The target is a nucleotidyltransferase domain-containing protein from Desulfurobacterium.

Target sequence: MPLDLSVDREKEEQFLEELRRIVLDLLSKKDCRVFLFGSRARGDYRRSSDADVAVEGLSEEEFRKFKALLEELVEESSIPFTVDVVNLRRVSDSLKEEILKEGVRWK

Starting binder sequence: SIDVDELIRLYIIARRAYREVRREIKKKEESGSDGEELKELKRIYEILKKILKDLKRIFFDNGLDEILKALNLL

Computed backbone of the complex, before any changes:
């Protein structure tokens, strides 16, 4: 069959679910909140879009280690997009409102 | 058209290079080594990350998901 270069939404959502599992495995023992936000949470993403993840409830040290490890795991995976991780305590008030209003709760 | 064997070779080479550069960066950061060498390695590292992302997208766009998953187990 000829290859389809359009957005395959089912496959993109399977990659996003793989990302979710990686995030939850890394944070399974932590008392924290995790949200997907941005275009992949809204559903208006492009093929080039990153996945935007916000986390609240980690110390600065815990967050730094989590972010670094998550980025490495995503790069080693089959996921063909990057992850953007933000600390919910450090984002602007307007972005925090967006995340809490429109974000998809993962944890 | 896509030469699948060449795509596989490119992925393996890029992934090996990525892992080697990542390891060198970690060694230099732990030892407090020269800033110019470390900066060059970090620039190469960013290029390799982009190459791997682009190669993964090429696998996906060509229906080669299962091959990519198999490669990642090696």
């Amino acid at each position: 069959m000829p290859l389809d270069l359009s957005v395959d939404r089912e496959k993109e959502e399977q990659f996003l679910e793989e990302l979710r599992r990686i995030v939850l495995d890394l944070l399974s023992k932590k008392d924290c909140r995790v949200f997907l936000f941005g275009s992949r949470a809204r559903g208006d993403y492009r093929r080039s879009s990153d996945a935007d993840v916000a986390v609240e409830g980690l110390s600065e040290e815990e967050f730094r280690k989590f972010k670094a490890l998550l980025e490495e795991l995503v790069e080693e995976s089959s996921i063909p997009f990057t992850v953007d991780v933000v600390n919910l305590r450090r984002v602007s008030d307007s972005l925090k409102e967006e995340i809490l209003k429109e974000g998809v709760r993962w944890k | 058209s896509i030469d699948v064997d060449e795509l596989i070779r490119l992925y393996i080479i890029a992934r090996r290079a990525y892992r080697e550069v990542r390891r060198e960066i970690k060694k230099k950061e732990e030892s407090g080594s020269d800033g110019e060498e470390l900066k060059e390695l970090k620039r190469i590292y960013e290029i390799l990350k982009k190459i791997l992302k682009d190669l993964k997208r090429i696998f996906f766009d060509n229906g080669l998901d299962e091959i990519l998953k198999a490669l990642n187990l090696l």

Every structure and binding verdict here comes from computation, not from experiment.

What happens when the binder takes the changes R22Q and L68Q?

Prediction: a large loss. R22 in helix 1 lies against the target's E72 and forms a salt bridge with E76, whereas neutral Q22 only grazes E72. Q68 in helix 3 trades packing for a hydrogen bond to target S78. Binder K26 and N72 also lose contacts, and new salt bridges elsewhere do not appear to compensate. The starting design remains the parent sequence.

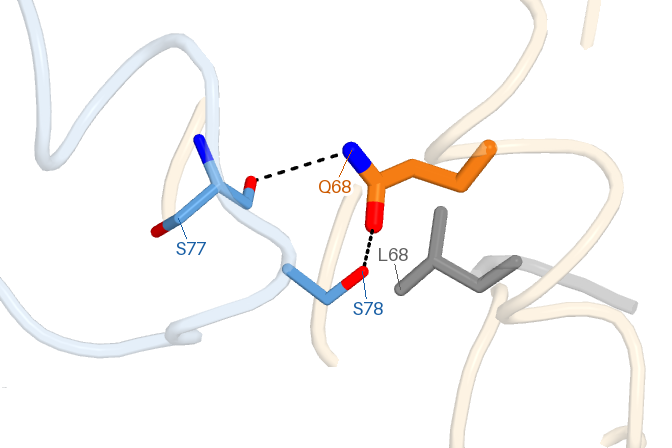
L68Q beside target S77 and S78, with the old side chain gray, the new one orange and target residues blue. In every panel, a dashed line is a polar contact in that particular model; the discussion ignores those that don't recur across predictions.

How does a mutant with K26R and K69A compare?

Prediction: it is superior by the score. Arginine in helix 1 keeps lysine's salt bridge to target E72, and position 69 only brushes target S78 either way, so the contacts do not explain the gain. Both changes enter the parent sequence.

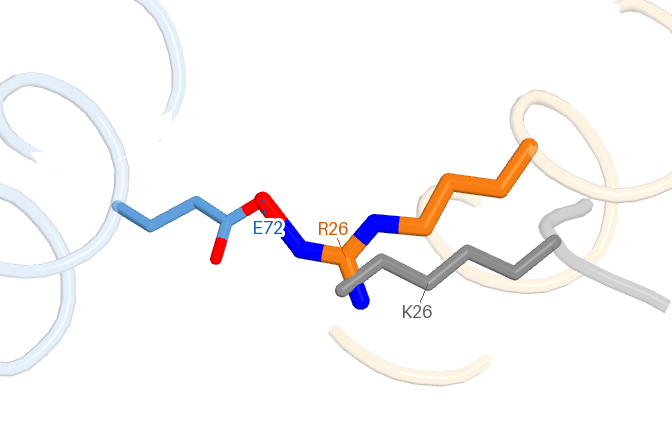
K26R with target E72.

What do F60I and N72V do?

Prediction: the pair is advantageous. In helix 2, the smaller I60 still packs against target F15 and P80 but lets go of S78. In helix 3, V72 rests on target S77, replacing hydrogen bonds to S78 and the S77 backbone. Compact nonpolar groups may suit these surfaces, though neither change is tested alone. Both are carried forward.

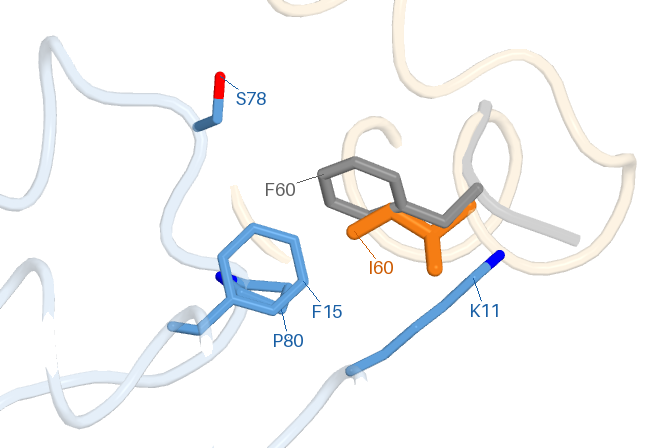
F60I among target K11, F15, S78 and P80.

Next, what of K49M with R57Y, both in helix 2?

Prediction: affinity is lower. M49 lies against target E75 as lysine does. R57 forms a salt bridge with target E12 and hydrogen bonds to the backbones of R47 and P80, despite the nearby positive charges of R40 and R47. Tyrosine keeps the packing and the R47 backbone bond, but offers E12 only a neutral hydrogen bond and drops the bond to P80. Binder K53 also leaves target P80 and F81. The parent sequence stays.

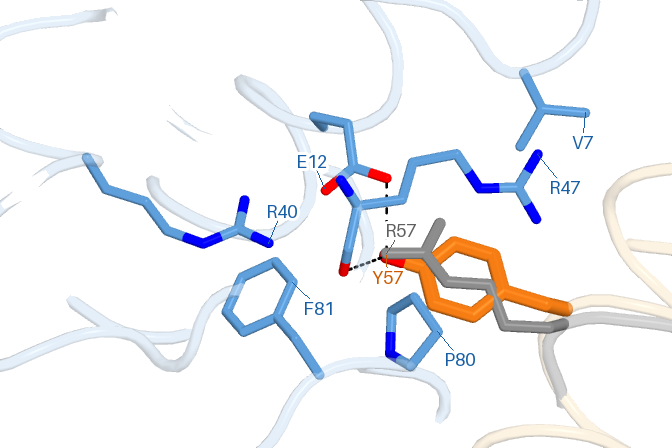
R57Y among target V7, E12, R40, R47, P80 and F81.

And if R57Y is paired with Y45R?

Prediction: this mutant is inferior by the score. Y45 in helix 2 hardly reaches target E72, and R45 finds no lasting partner. Y57 now makes neither backbone bond, K53 again loses its packing, and the binder's R26 parts from target E72. Both changes are discarded.

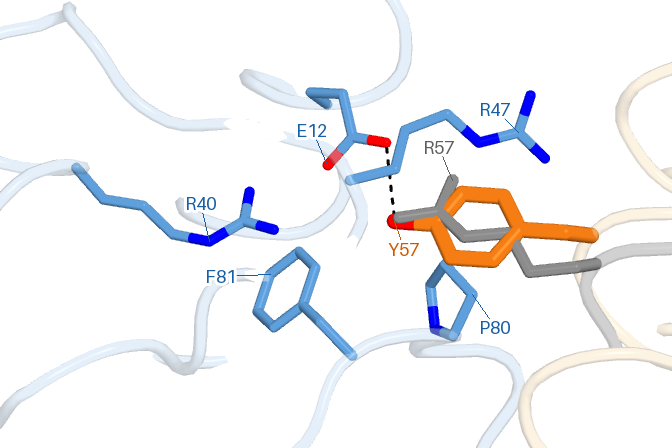
R57Y near target E12, R40, R47, P80 and F81.

What about V21T with R57Y?

Prediction: a loss, so the parent sequence stands. Position 21 in helix 1 has no stable target contact as either residue. That points toward Y57, which again gives up the salt bridge and backbone bonds, although threonine could also affect the binder's own helix.

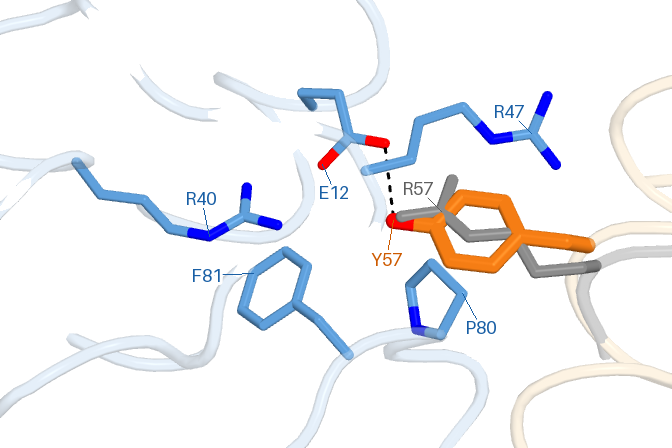
R57Y with target E12, R40, R47, P80 and F81.

How do K56S and V72L fare?

Prediction: they are very damaging. From helix 2, K56 hydrogen bonds to the backbones of target V74, E75, S77 and I79, where a helix runs into a loop. Carbonyl oxygens at a helix end make a natural site for lysine's positive tip. Serine is too short and merely grazes P80. L72 spreads over target E76, S77 and S78, but probably cannot repay that loss. Neither is kept.

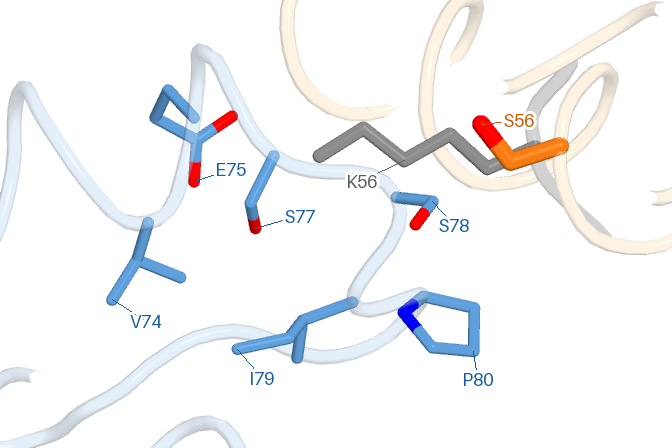
K56S facing target V74, E75, S77, S78, I79 and P80.

What follows from R57Y with D65E?

Prediction: affinity falls below that of the parent sequence, which is retained. E65 in helix 3 preserves the salt bridge to target K11. Y57 is the likelier cause, since it again loses arginine's charge pairing and backbone bonds, while binder K53 slips off target P80.

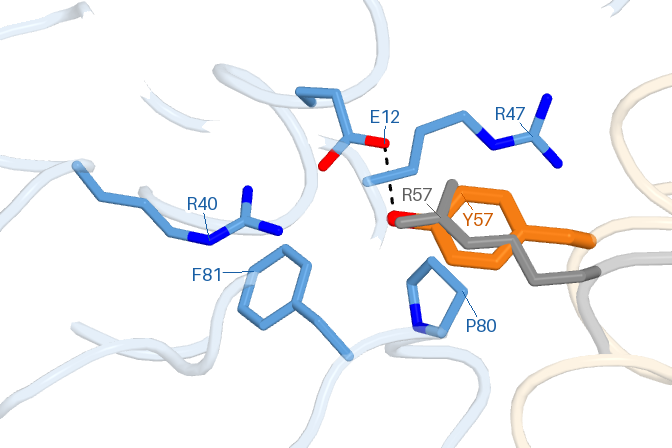
R57Y beside target E12, R40, R47, P80 and F81.

Where do R26K and S33D leave the design?

Prediction: they are tolerated, with the score about level. Lysine pairs with target E72 as arginine does, and loop position 33 has no steady target contact in either form. Either positive residue seems to serve at 26, which cautions against crediting K26R alone for the earlier gain. The parent sequence keeps R26 and S33.

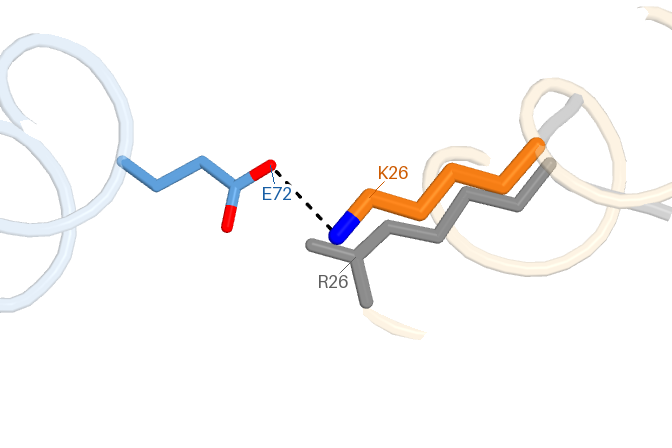
R26K with target E72.

Suppose R19M accompanies R57Y?

Prediction: a large loss, and the pair is set aside. R19 in helix 1 forms a salt bridge with target E76, while methionine holds no contact there. Y57 sheds the same bonds as before. Weakening two separate parts of the interface may explain the size of the drop.

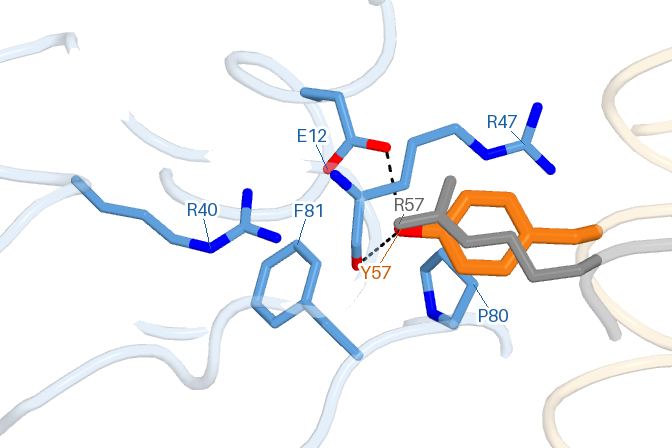
R57Y amid target E12, R40, R47, P80 and F81.

What is the effect of R57Y with D61W?

Prediction: the mutant is far inferior by the score. D61 in helix 2 pairs its negative charge with target R47, but tryptophan leans on target S6 instead. With Y57 unable to form the E12 salt bridge, two neighboring charge pairs vanish, and the new packing seems a poor substitute. The parent sequence is unchanged.

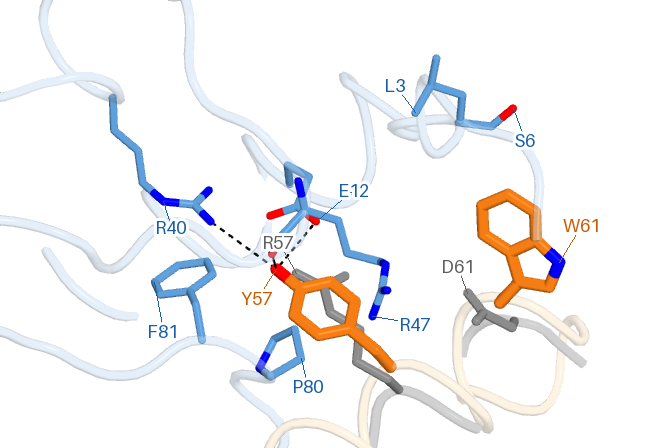
R57Y and D61W with target L3, S6, E12, R40, R47, P80 and F81.

What happens with R26V and K56D?

Prediction: they are severely damaging and are dropped. No reliable binding arrangement emerges, so the new contacts are unknown. On chemical grounds, valine cannot form a salt bridge with target E72, and aspartate would bring negative charge toward the backbone oxygens that K56 binds.

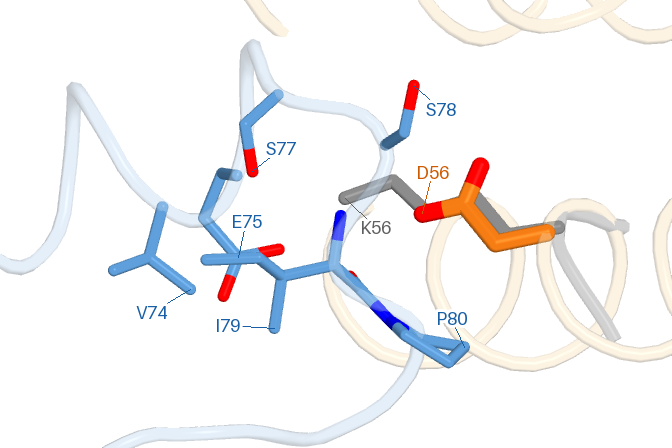
K56D, with the mutant laid onto the earlier pose, near target V74, E75, S77, S78, I79 and P80.

How does R26N with V72Y compare?

Prediction: affinity is much lower. Y72 covers target E76, S77 and S78 and hydrogen bonds to the S77 backbone. However, N26 loses hold of target E72, and binder K53 leaves target F81. The missing salt bridge, the bulk at 72 or both could be responsible. Neither change is adopted.

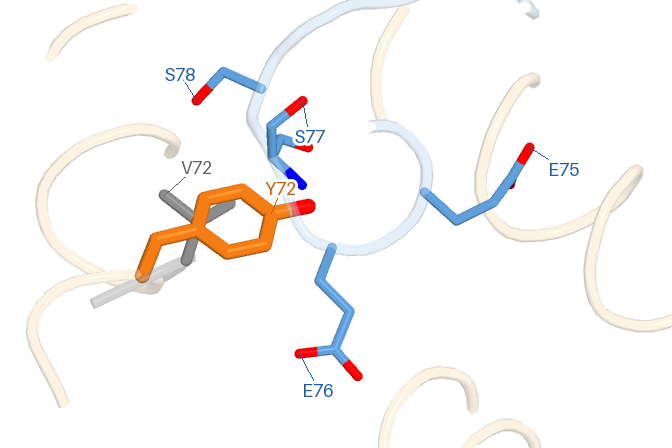
V72Y against target E75, E76, S77 and S78.

What do we get from R19L and R57K?

Prediction: a large loss. L19 scarcely touches target E76. K57 keeps the positive charge but only packs against target S48, without arginine's salt bridge or backbone bonds, so charge alone does not reproduce those contacts. Binder Y18 also leaves target E75, and K53 loses its packing. The parent sequence holds.

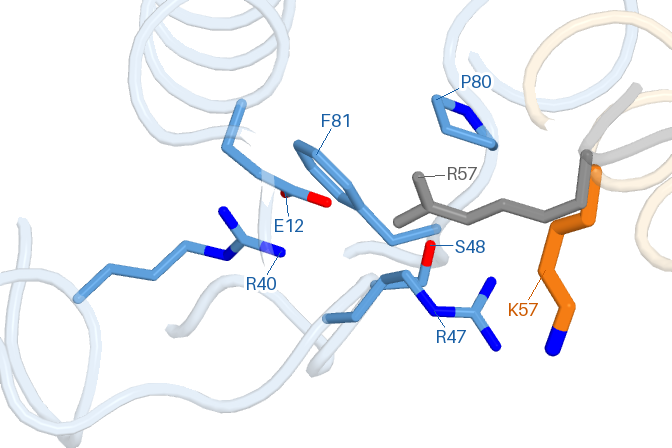
R57K among target E12, R40, R47, S48, P80 and F81.

And K49Q together with D61S?

Prediction: the mutant is inferior by the score and is not kept. Q49 no longer rests on target E75, and S61 offers target R47 a hydrogen bond in place of a salt bridge. Each change removes a charge opposite to its target partner's, so either could contribute.

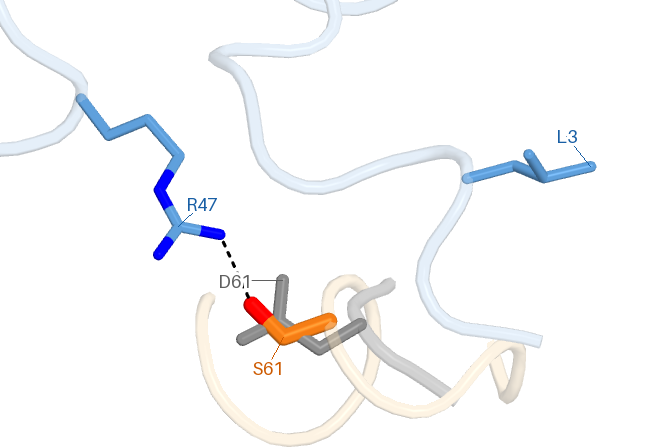
D61S with target L3 and R47.

What comes of Y11K and I60Y?

Prediction: they are highly damaging, and the binder shifts on the target. Y11 in helix 1 only skims target E76, whereas lysine forms a salt bridge with E75. Y60 abandons target F15 for E12, R47 and P80, and binder R57 now pairs with target D50. The tyrosine's hydroxyl may favor these polar neighbors at the expense of the original fit. The parent sequence remains.

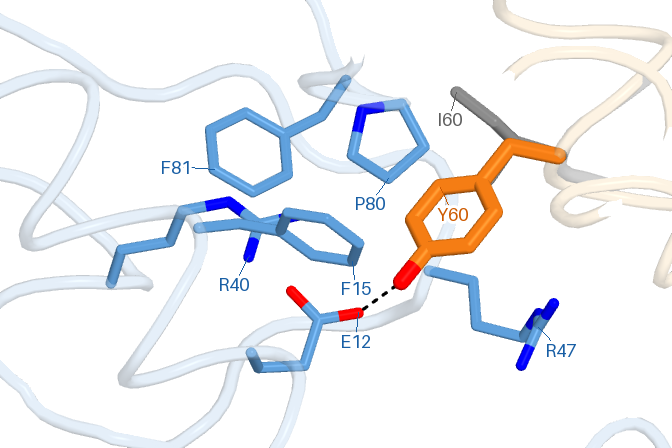
I60Y, with the old binder laid onto the new pose, near target E12, F15, R40, R47, P80 and F81.

How does the design respond to R19F and R57T?

Prediction: the pair is tolerated, scoring about the same. F19 packs against target E76 without a salt bridge, and T57 only brushes target S48 and P80. Meanwhile binder R15 bonds to the target's E76 backbone, K53 packs on T82, and D65 on K11. These additions do not clearly explain the result, but neither arginine appears indispensable. The parent sequence is kept.

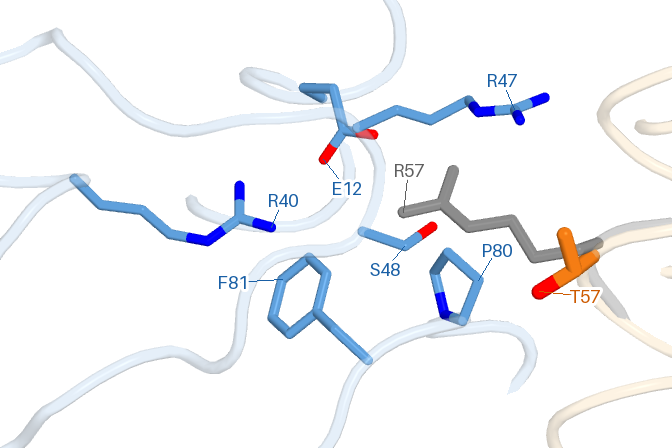
R57T near target E12, R40, R47, S48, P80 and F81.

The best design overall carries K26R, F60I, K69A and N72V. It is far superior to the start by the score, and its interface is predicted with confidence.

Final binder sequence: SIDVDELIRLYIIARRAYREVRREIRKKEESGSDGEELKELKRIYEILKKILKDLKRIFIDNGLDEILAALVLL

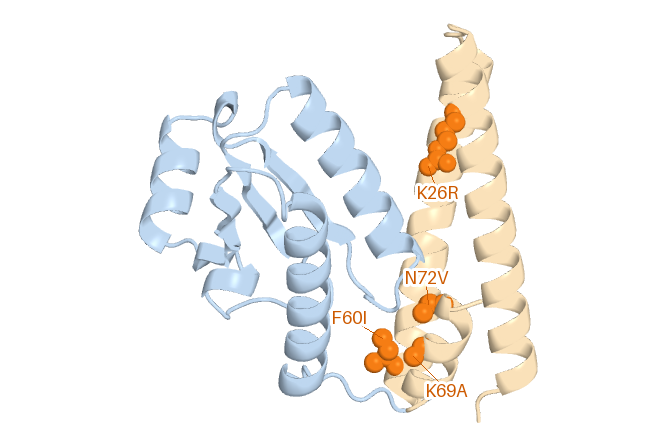
The final complex, with the target pale blue, the binder pale orange and side chains that differ from the start as orange spheres.

So what does this target want? The predictions favor positive side chains on binder helix 1 facing target E72 and E76, with arginine at 22 and arginine or lysine at 26. They favor lysine at 56 for the backbone of target V74, E75, S77 and I79, and acids at 61 and 65 opposite target R47 and K11. Modest nonpolar residues suit the rest: I60 on target F15 and P80, L68 on S78, and V72 on S77. Binder Y18 and K49 lie against target E75, and K53 against P80 and F81. Arginines at 19 and 57, pairing with target E76 and E12, are good defaults, although F19 with T57 scores comparably.

The predictions disfavor a short or acidic residue at 56, tyrosine at 57 or 60, and removal of the charge at 22, 26 or 61. Bulk at 72 adds contacts without rescuing either mutant that carries it. Because all changes come in pairs, each single-position preference remains an inference.